# Substitutions in an antibody Fv against an Acinetobacter phage tail assembly protein

Target, the phage tail assembly protein or possibly one domain of it: MKLSILGTLPVALTVLVKGKAVTSREIEFSDIDSAELIKARSSGISGDYLQIHELCAKIKLVDSKGEKHAVPYDVLAFSTSANLKKLEELEYELLVKLQAESSENQSS

Starting Fv, numbered sequentially along each chain: VH: QVQLVQSGAEVKKPGASVKVSCKASGYTFTDHFIVWVRQAPGQGLEWMGDLHPYRNFTFYSENFKGRVTMTRDTSTSTVYMELSSLRSEDTAVYYCARPGDEIPFIDHWGQGTLVTVSS VL: DIQMTQSPSSLSASVGDRVTITCQASQDISDLTSWYQQKPGKAPKLLIYYILLLQDGVPSRFSGSGSGQDYTLTISSLQPEDFATYYCLQRRNGVLTFGQGTKLEIK

Modelled complex:
């Protein structure tokens, strides 16, 4: 079962979806598999920006209708660092849930 | 009000270095990266690189890699761009800029700094 | 690397004319395309972002369009204050690439 958590960013992100702006503070932060992680890491920017590629692979922007949209690297990279800090907090929260889930699966 | 105030004009000889400052105000300095763009007289805009003050991330254009260094001083809310091994072709107006609050596009510009490189 | 070829390099037009400026990428690019206006001695000003969205305070006579490799800025009825140099800008994978500019002059 793929785990995710919902969060609210300090500052909204705007992405373009089918020619229309979608602006939201709501994000879904999800677990990704090894293939997804490898793909994100191979997106080819220097190690200083690798974290942002990985975060983009783990998040979706959730609009007012509950629809989920990809967040491109440059959208997140150009956003305020307050958003990056929030995403780091959500990443830690998800890590804790994944570790708890892994322990339960081993004992079942 | 977001303001980016740059240091004054400079005249340099070939082979020297120049360090241009960009003082930010009207927002939390570490919230946004700063982009450096230059424009030679009568020419177009050319991206040089950027620095994000939060984690001191830098990313340089291949055209300037090896000659450009960007640094910051969080205590003065100031970003610096240093260009070394100057040539006459480096004569330009140098701009600092930052993205808009909620859009990932450059929206705020400094006033520009003229750097003249002549023998 | 992505190259942005902007055309025309210069253009003479009259007040009231409809003007179209194009920017062509060397390969398919992201929707992080923007347009800037620059007047002599001034820093550039953001007009259009996300290909087609107007920045606050920009008159509705400005519009943007495009997809794939081809992007267009249109001014539907030129005003005296529109005579300036215009630049497209593309951002992809952290790299910013400007077009070479289009100087719009009064005829």
């Amino acid at each position: 079962m793929k785990l995710s958590i919902l969060g609210t960013l300090p500052v909204a992100l705007t992405v373009l979806v089918k020619g229309k702006a979608v602006t939201s503070r709501e994000i879904e932060f999800s677990d990704i598999d090894s293939a997804e992680l490898i793909k994100a890491r191979s997106s080819g920017i220097s190690g200083d920006y690798l974290q942002i590629h990985e975060l983009c692979a783990k998040i979706k922007l959730v609009d007012s209708k509950g629809e989920k949209h990809a967040v491109p690297y440059d959208v997140l990279a150009f956003s305020t660092s307050a958003n990056l800090k929030k995403l780091e907090e959500l990443e830690y929260e998800l890590l804790v849930k994944l570790q708890a889930e892994s322990s339960e699966n081993q004992s079942s | 009000q977001v303001q980016l105030v740059q240091s004054g004009a400079e005249v340099k000889k070939p082979g020297a270095s120049v360090k241009v400052s960009c003082k930010a105000s009207g927002y939390t300095f570490t919230d946004h990266f700063i982009v450096w763009v230059r424009q030679a007289p009568g020419q177009g805009l050319e991206w040089m690189g950027d620095l994000h003050p939060y984690r001191n991330f830098t990313f340089y254009s291949e055209n300037f890699k090896g000659r450009v260094t960007m640094t910051r001083d969080t205590s003065t809310s100031t970003v610096y761009m240093e260009l070394s091994s100057l040539r006459s072709e480096d004569t330009a107006v140098y701009y600092c800029a930052r993205p808009g609050d909620e859009i990932p596009f450059i929206d705020h510009w400094g006033q520009g700094t003229l750097v003249t490189v002549s023998s | 690397d992505i190259q942005m070829t902007q055309s025309p390099s210069s253009l003479s037009a009259s007040v009231g004319d409809r003007v179209t400026i194009t920017c062509q990428a060397s390969q398919d690019i992201s929707d992080l395309t923007s347009w800037y206006q620059q007047k002599p001695g001034k820093a550039p000003k953001l007009l259009i972002y996300y290909i087609l969205l107007l920045q606050d305070g920009v008159p509705s006579r400005f519009s943007g369009s495009g997809s794939g490799q081809d992007y267009t800025l249109t001014i539907s009825s030129l005003q005296p204050e529109d005579f300036a140099t215009y630049y497209c800008l593309q951002r992809r994978n952290g790299v910013l690439t400007f077009g070479q500019g289009t100087k719009l002059e009064i005829k």

All structures and effects were computed predictions, and none was confirmed by experiment.

## Trial 1

In VH P104→S + VL R91→K, the CDR-H3 proline had rested against target V75 and F78. The CDR-L3 arginine had contacted target F78 and formed a salt bridge with D74.

This form was predicted to grip the target far less tightly, and the starting Fv remained the working design. The variant could not be placed reliably. Lysine kept the charge, so arginine's broad guanidinium group, proline's rigid ring or both may have mattered.

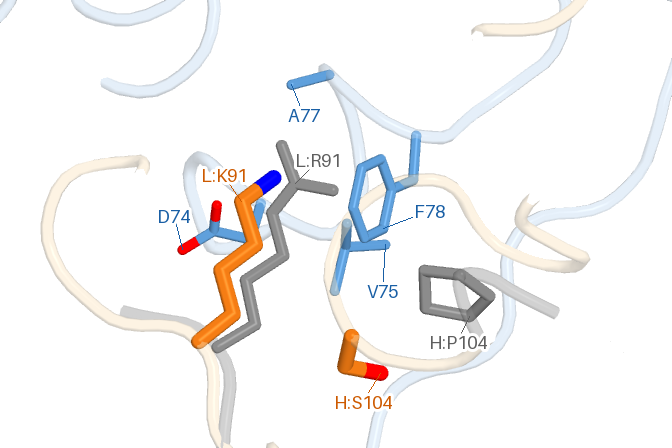
VH P104→S + VL R91→K, overlaid on the earlier pose near target D74, V75 and F78, with old side chains gray, new ones orange and target residues blue. In every panel, a dashed line is a polar contact in that particular model; the text goes by what most predictions agree on, which may be fewer bonds.

## Trial 2

VH Y54→T shortened a CDR-H2 residue that lay against target S81.

With threonine in place, the binder was expected to bind about as before, and tyrosine stayed. Threonine made no lasting contact, suggesting that the ring contributed little at this stage.

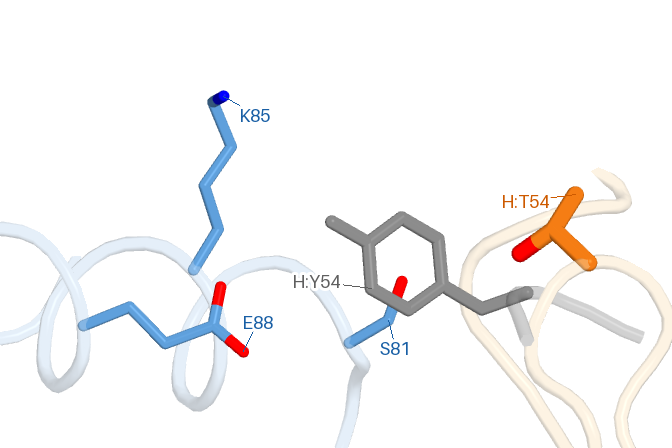
VH Y54→T near target S81, K85 and E88.

## Trial 3

VH F57→R + VL L32→F replaced a CDR-H2 ring touching target D48 and Y49, and a CDR-L1 leucine touching target D74.

The variant ranked higher in predicted binding and became the working design. VH R57 formed a salt bridge with target D48, while VL F32 reached V75 as well as D74. VH E102 gained a backbone hydrogen bond with target T14, although VH F59 lost Y49. Either charge pairing or wider nonpolar contact could have helped.

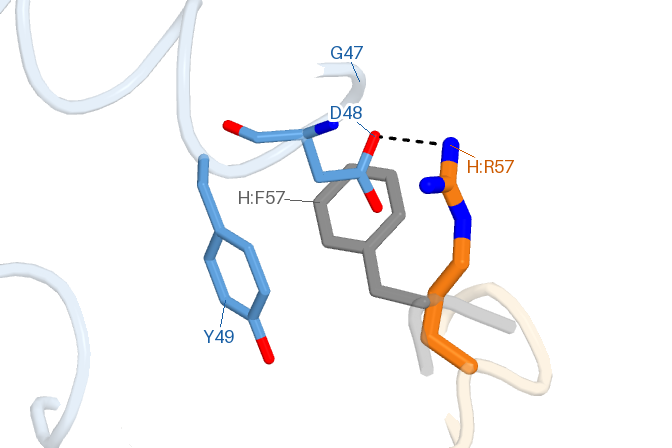
VH F57→R near target G47, D48 and Y49.

## Trial 4

In VH E102→Y + VL L53→F, the CDR-H3 glutamate had touched target A12 and hydrogen-bonded through its backbone to T14. The CDR-L2 leucine had met target L16 and A21.

The pair was a large predicted loss for binding and was discarded. No dependable complex emerged; one or both rings may have crowded the target strand around T14 and L16.

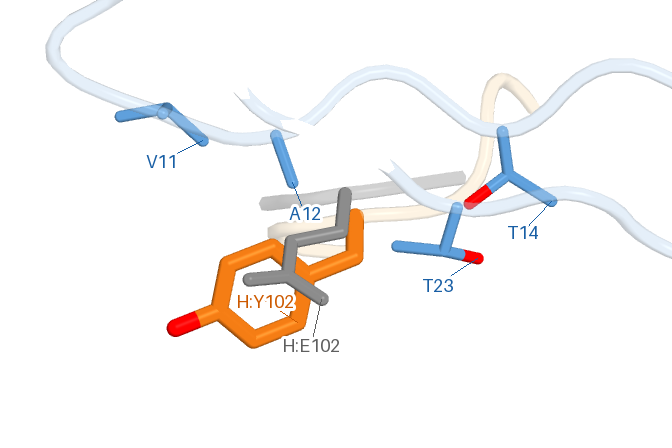
VH E102→Y near target V11, A12, T14 and T23.

## Trial 5

VH Y54→W + VH P99→Y enlarged a tyrosine lying against target S81 and K85, and a CDR-H3 proline grazing target F78.

Together they seemed to diminish predicted affinity sharply and were dropped. The binding mode became uncertain. Excess bulk or a reshaped CDR-H3 was plausible, but neither substitution was tested alone.

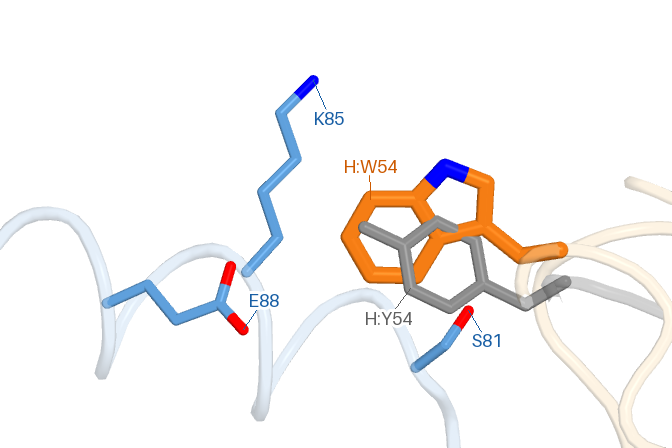
VH Y54→W near target S81, K85 and E88.

## Trial 6

VH T30→Q altered a CDR-H1 residue whose backbone hydrogen-bonded to target S81.

The glutamine form was predicted to grip about as tightly and was not retained. The bond persisted, probably because it did not depend on the side chain.

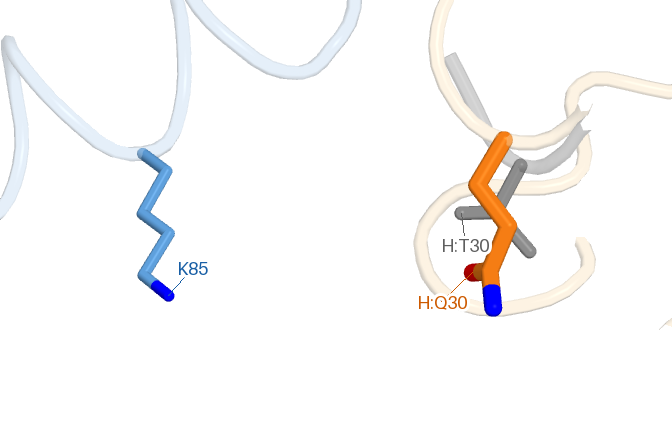
VH T30→Q near target K85.

## Trial 7

VL L96→Y replaced a CDR-L3 leucine in light contact with target F78.

Once tyrosine was introduced, the binder was expected to bind much more loosely, so leucine stayed. No reliable arrangement was found. The space beside target F78 may have been too tight for a rigid, hydroxyl-bearing ring.

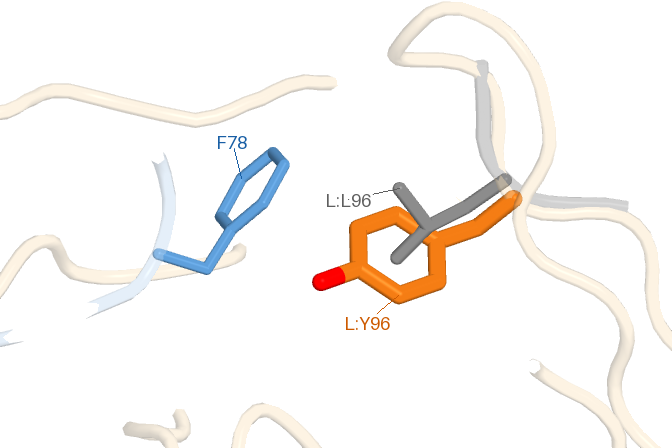
VL L96→Y near target F78.

## Trial 8

In VH R55→G + VL Y50→P, the CDR-H2 arginine had hydrogen-bonded to target Q51 and paired with E88. The CDR-L2 tyrosine had covered target T14, V15 and L16 and hydrogen-bonded to the T14 backbone.

The variant ranked far below the working design in predicted binding and was set aside. Its position on the target was unresolved. Neither replacement could supply those side-chain interactions, and either loss might have been responsible.

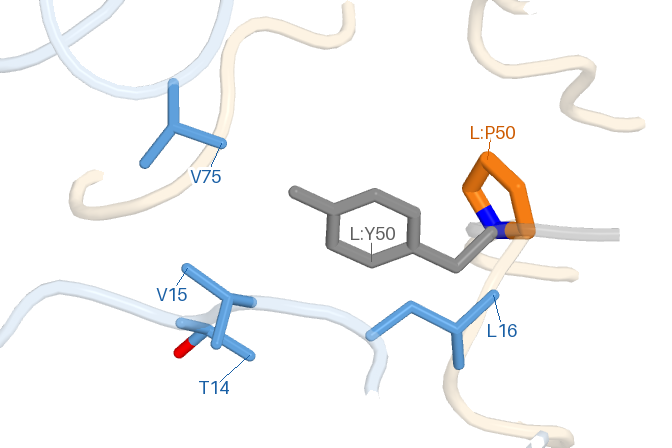
VL Y50→P, overlaid on the earlier pose near target T14, V15, L16 and V75.

## Trial 9

VH E102→H + VL L53→H revisited the glutamate beside target A12 and T14 and the leucine against target L16 and A21.

This was a large computed loss for binding and was not kept. Again no trustworthy complex formed. Polar rings fared like the larger aromatics, suggesting that at least one site needed its original shape or chemistry.

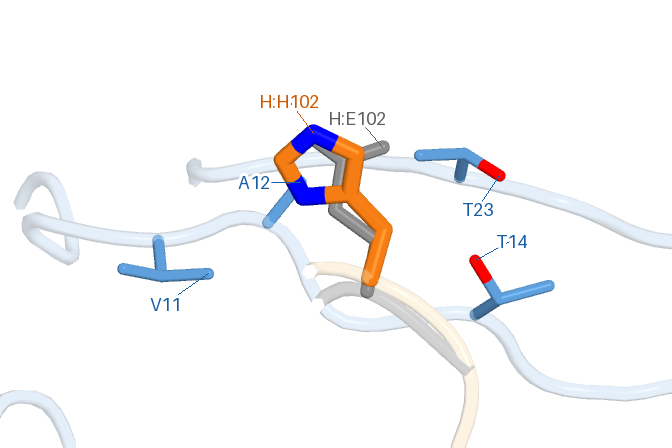
VH E102→H near target V11, A12, T14 and T23.

## Trial 10

VH H52→D + VL G94→H changed a CDR-H2 histidine that brushed target S81 and a CDR-L3 glycine that brushed target D74.

The pair seemed to enhance predicted affinity and entered the working design. VL H94 lay against target Y49 and F78 and hydrogen-bonded to Y73, while VH D52 made no persistent contact. Histidine may have filled unused space among these aromatics, although aspartate's share was not separated.

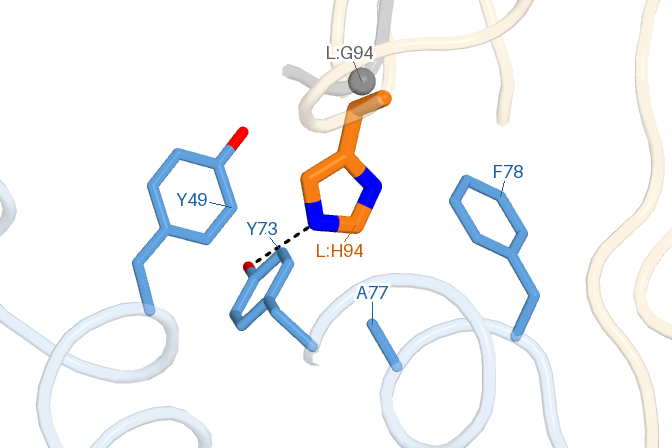
VL G94→H near target Y49, Y73, A77 and F78.

## Trial 11

VH H32→F exchanged a CDR-H1 ring resting against target T80.

The phenylalanine form was predicted to grip just about as tightly, and histidine stayed. The new ring only skimmed T80, so its greater hydrophobicity apparently found little use.

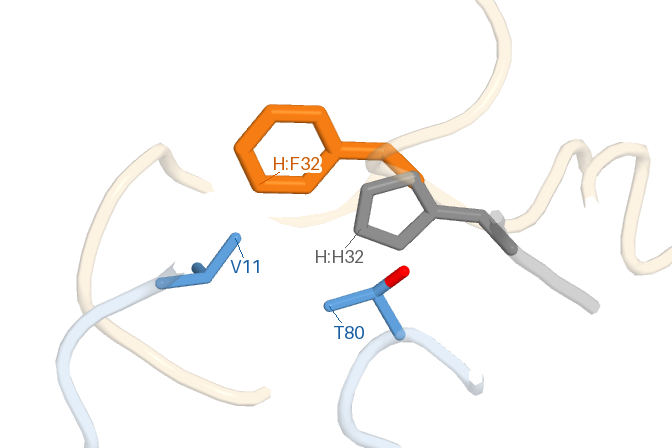
VH H32→F near target V11 and T80.

## Trial 12

VH R57→Y replaced an arginine that by then only grazed target D48.

Once tyrosine was in place, the binder was expected to bind more tightly, and this became the working design. VH Y57 settled against target S81, and VH D52 gained a hydrogen bond to that serine's backbone. VH F33 reached target S79, and VH V35 reached F78. Trading a faded salt bridge for a ring probably seated VH more closely around these residues.

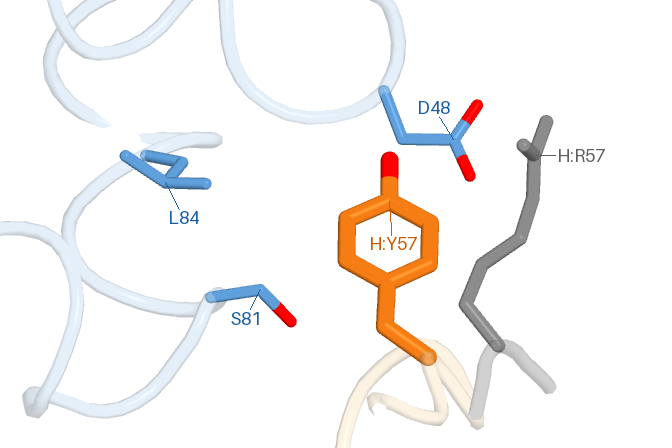
VH R57→Y near target D48, S81 and L84.

## Trial 13

VL Y50→K changed the tyrosine spanning target T14, V15 and L16 and hydrogen-bonded to the T14 backbone.

With lysine, the binder ranked far below the working design in predicted binding, so tyrosine stayed. The complex could not be modelled with confidence. A flexible, charged chain was presumably a poor cover for this largely nonpolar strand, which may also have contributed to the earlier result with proline.

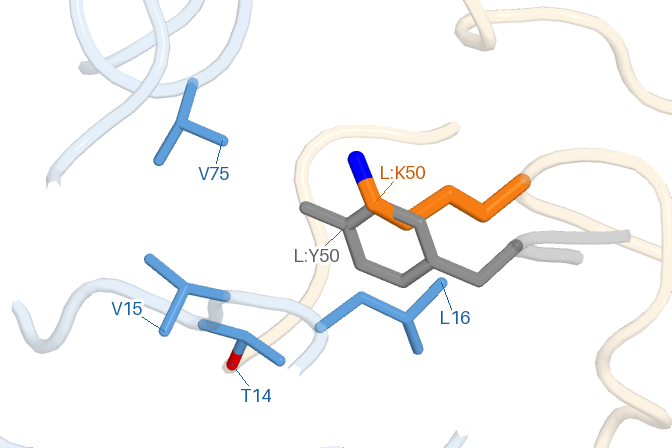
VL Y50→K near target T14, V15, L16 and V75.

## Trial 14

In VH G100→A + VL H94→S, the CDR-H3 glycine had made no regular contact. The histidine had touched target A77 and hydrogen-bonded through its backbone to D74.

The pair was roughly binding-neutral in the prediction and was not adopted. Alanine stayed clear, while serine kept the D74 bond and hydrogen-bonded to target Y73. VH I103 also reached target T14. A small polar residue thus appeared adequate at VL 94, at least in this combination.

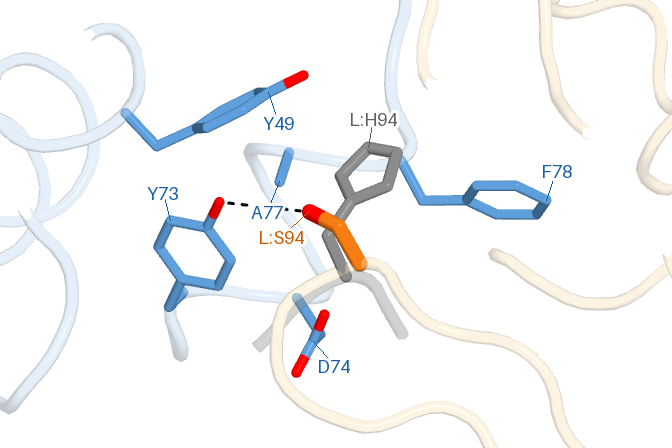
VL H94→S near target Y73, D74, A77 and F78.

## Trial 15

VH Y54→A removed a ring that now lay across target S81, A82 and K85.

The substitution seemed to diminish predicted affinity and was dropped. Alanine scarcely reached S81, and both VH R55 and VH Y57 lost interactions with that serine. Threonine had been tolerated earlier, so either the ring mattered more in the remodelled interface or alanine was simply too small.

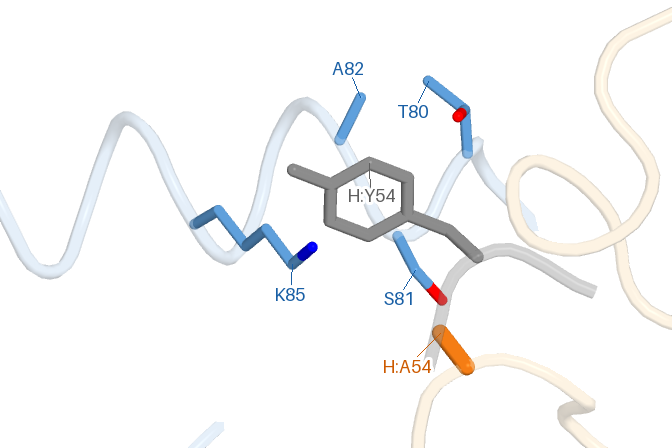
VH Y54→A near target S81, A82 and K85.

## Trial 16

In VH R55→F + VL L52→S, the arginine had contacted target S81 and K85 and formed a salt bridge with E88. The CDR-L2 leucine had just reached target G19.

This form was predicted to grip less tightly and was not kept. Phenylalanine preserved the S81 and K85 contacts but could not pair with E88, and serine made no stable contact. The missing salt bridge was a likely cause, though VH V35 also lost target F78 and VL F32 lost P72.

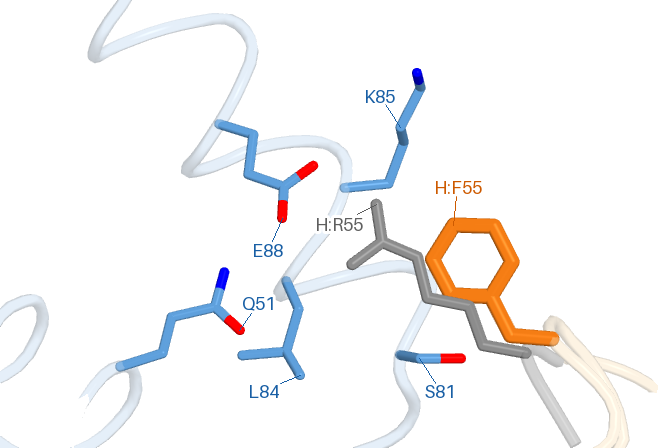
VH R55→F near target S81, K85 and E88.

## Trial 17

VH P104→W + VL R91→V replaced a proline lightly touching target T14, V75 and F78. The arginine had lain against target F78 and held D74 by a salt bridge and a hydrogen bond to its backbone.

With both introduced, the binder was expected to bind far more loosely, and neither was retained. Tryptophan reached target L13, V75, F78 and S79. Valine still touched D74 and F78 but lost the polar bonds, and several CDR-H1 contacts shifted. Added nonpolar contact apparently failed to offset the lost bonds, or itself disturbed the fit.

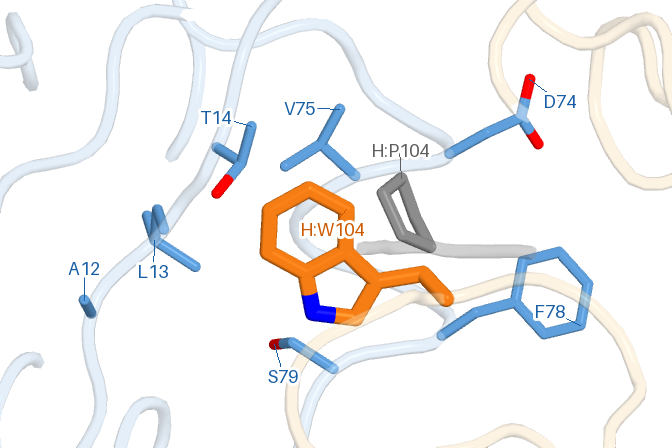
VH P104→W near target L13, V75, F78 and S79.

## Trial 18

VH D50→A + VH T58→Y altered CDR-H2 residues in marginal contact with target F78 and Y49, respectively.

The variant ranked below the working design in predicted binding and was discarded. Neither new residue engaged the target consistently. Contacts with target T80 grew, while VH V35, R55 and Y57 lost packing against target F78, K85 and S81, respectively. The effect was probably indirect, through the seating of VH.

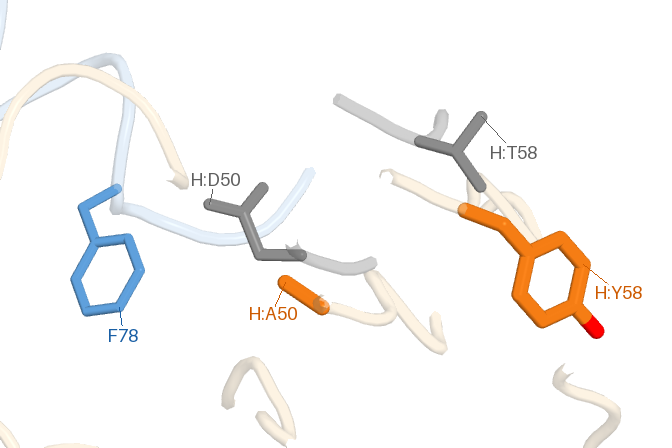
VH D50→A + VH T58→Y near target F78.

## The final design and the target's preferences

The best design came from trial 12 and carried VH H52→D + VH F57→Y + VL L32→F + VL G94→H. Its interface was confidently modelled, and its predicted binding was far better than the start's.

Final Fv: VH: QVQLVQSGAEVKKPGASVKVSCKASGYTFTDHFIVWVRQAPGQGLEWMGDLDPYRNYTFYSENFKGRVTMTRDTSTSTVYMELSSLRSEDTAVYYCARPGDEIPFIDHWGQGTLVTVSS VL: DIQMTQSPSSLSASVGDRVTITCQASQDISDFTSWYQQKPGKAPKLLIYYILLLQDGVPSRFSGSGSGQDYTLTISSLQPEDFATYYCLQRRNHVLTFGQGTKLEIK

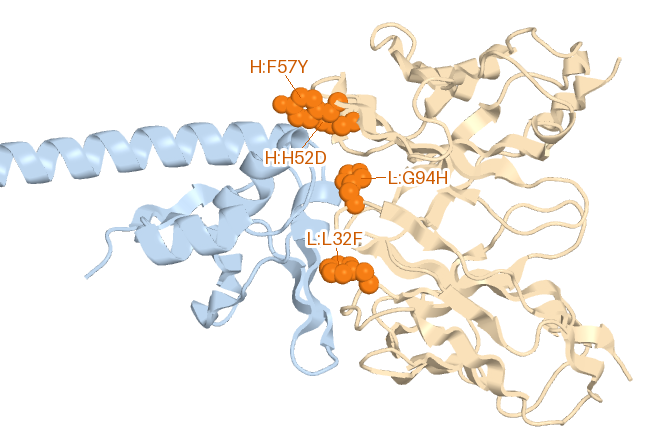
The final complex, with the target pale blue, the binder pale orange and side chains differing from the start as orange spheres.

The predictions favored tyrosine at VL 50 over target T14–L16, and arginines at VL 91 and VH 55 opposite target D74 and E88, although the arginines were only changed in pairs of substitutions. Around target S81 they favored tyrosines at VH 54 and 57, with VH D52 supplying hydrogen bonds. VL F32 suited target P72, D74 and V75, while VL 94 accepted histidine or serine. Target F78 was best served by the existing nonpolar surround of VH F33, V35, P99 and P104 and VL L96.

The predictions disfavored larger rings beside target F78 at VL 96, VH 99 or VH 104, and rings at VH 102 and VL 53 together, with only VL 96 tested alone. They also argued against lysine at VL 50, alanine at VH 54 and giving up either arginine's salt bridge.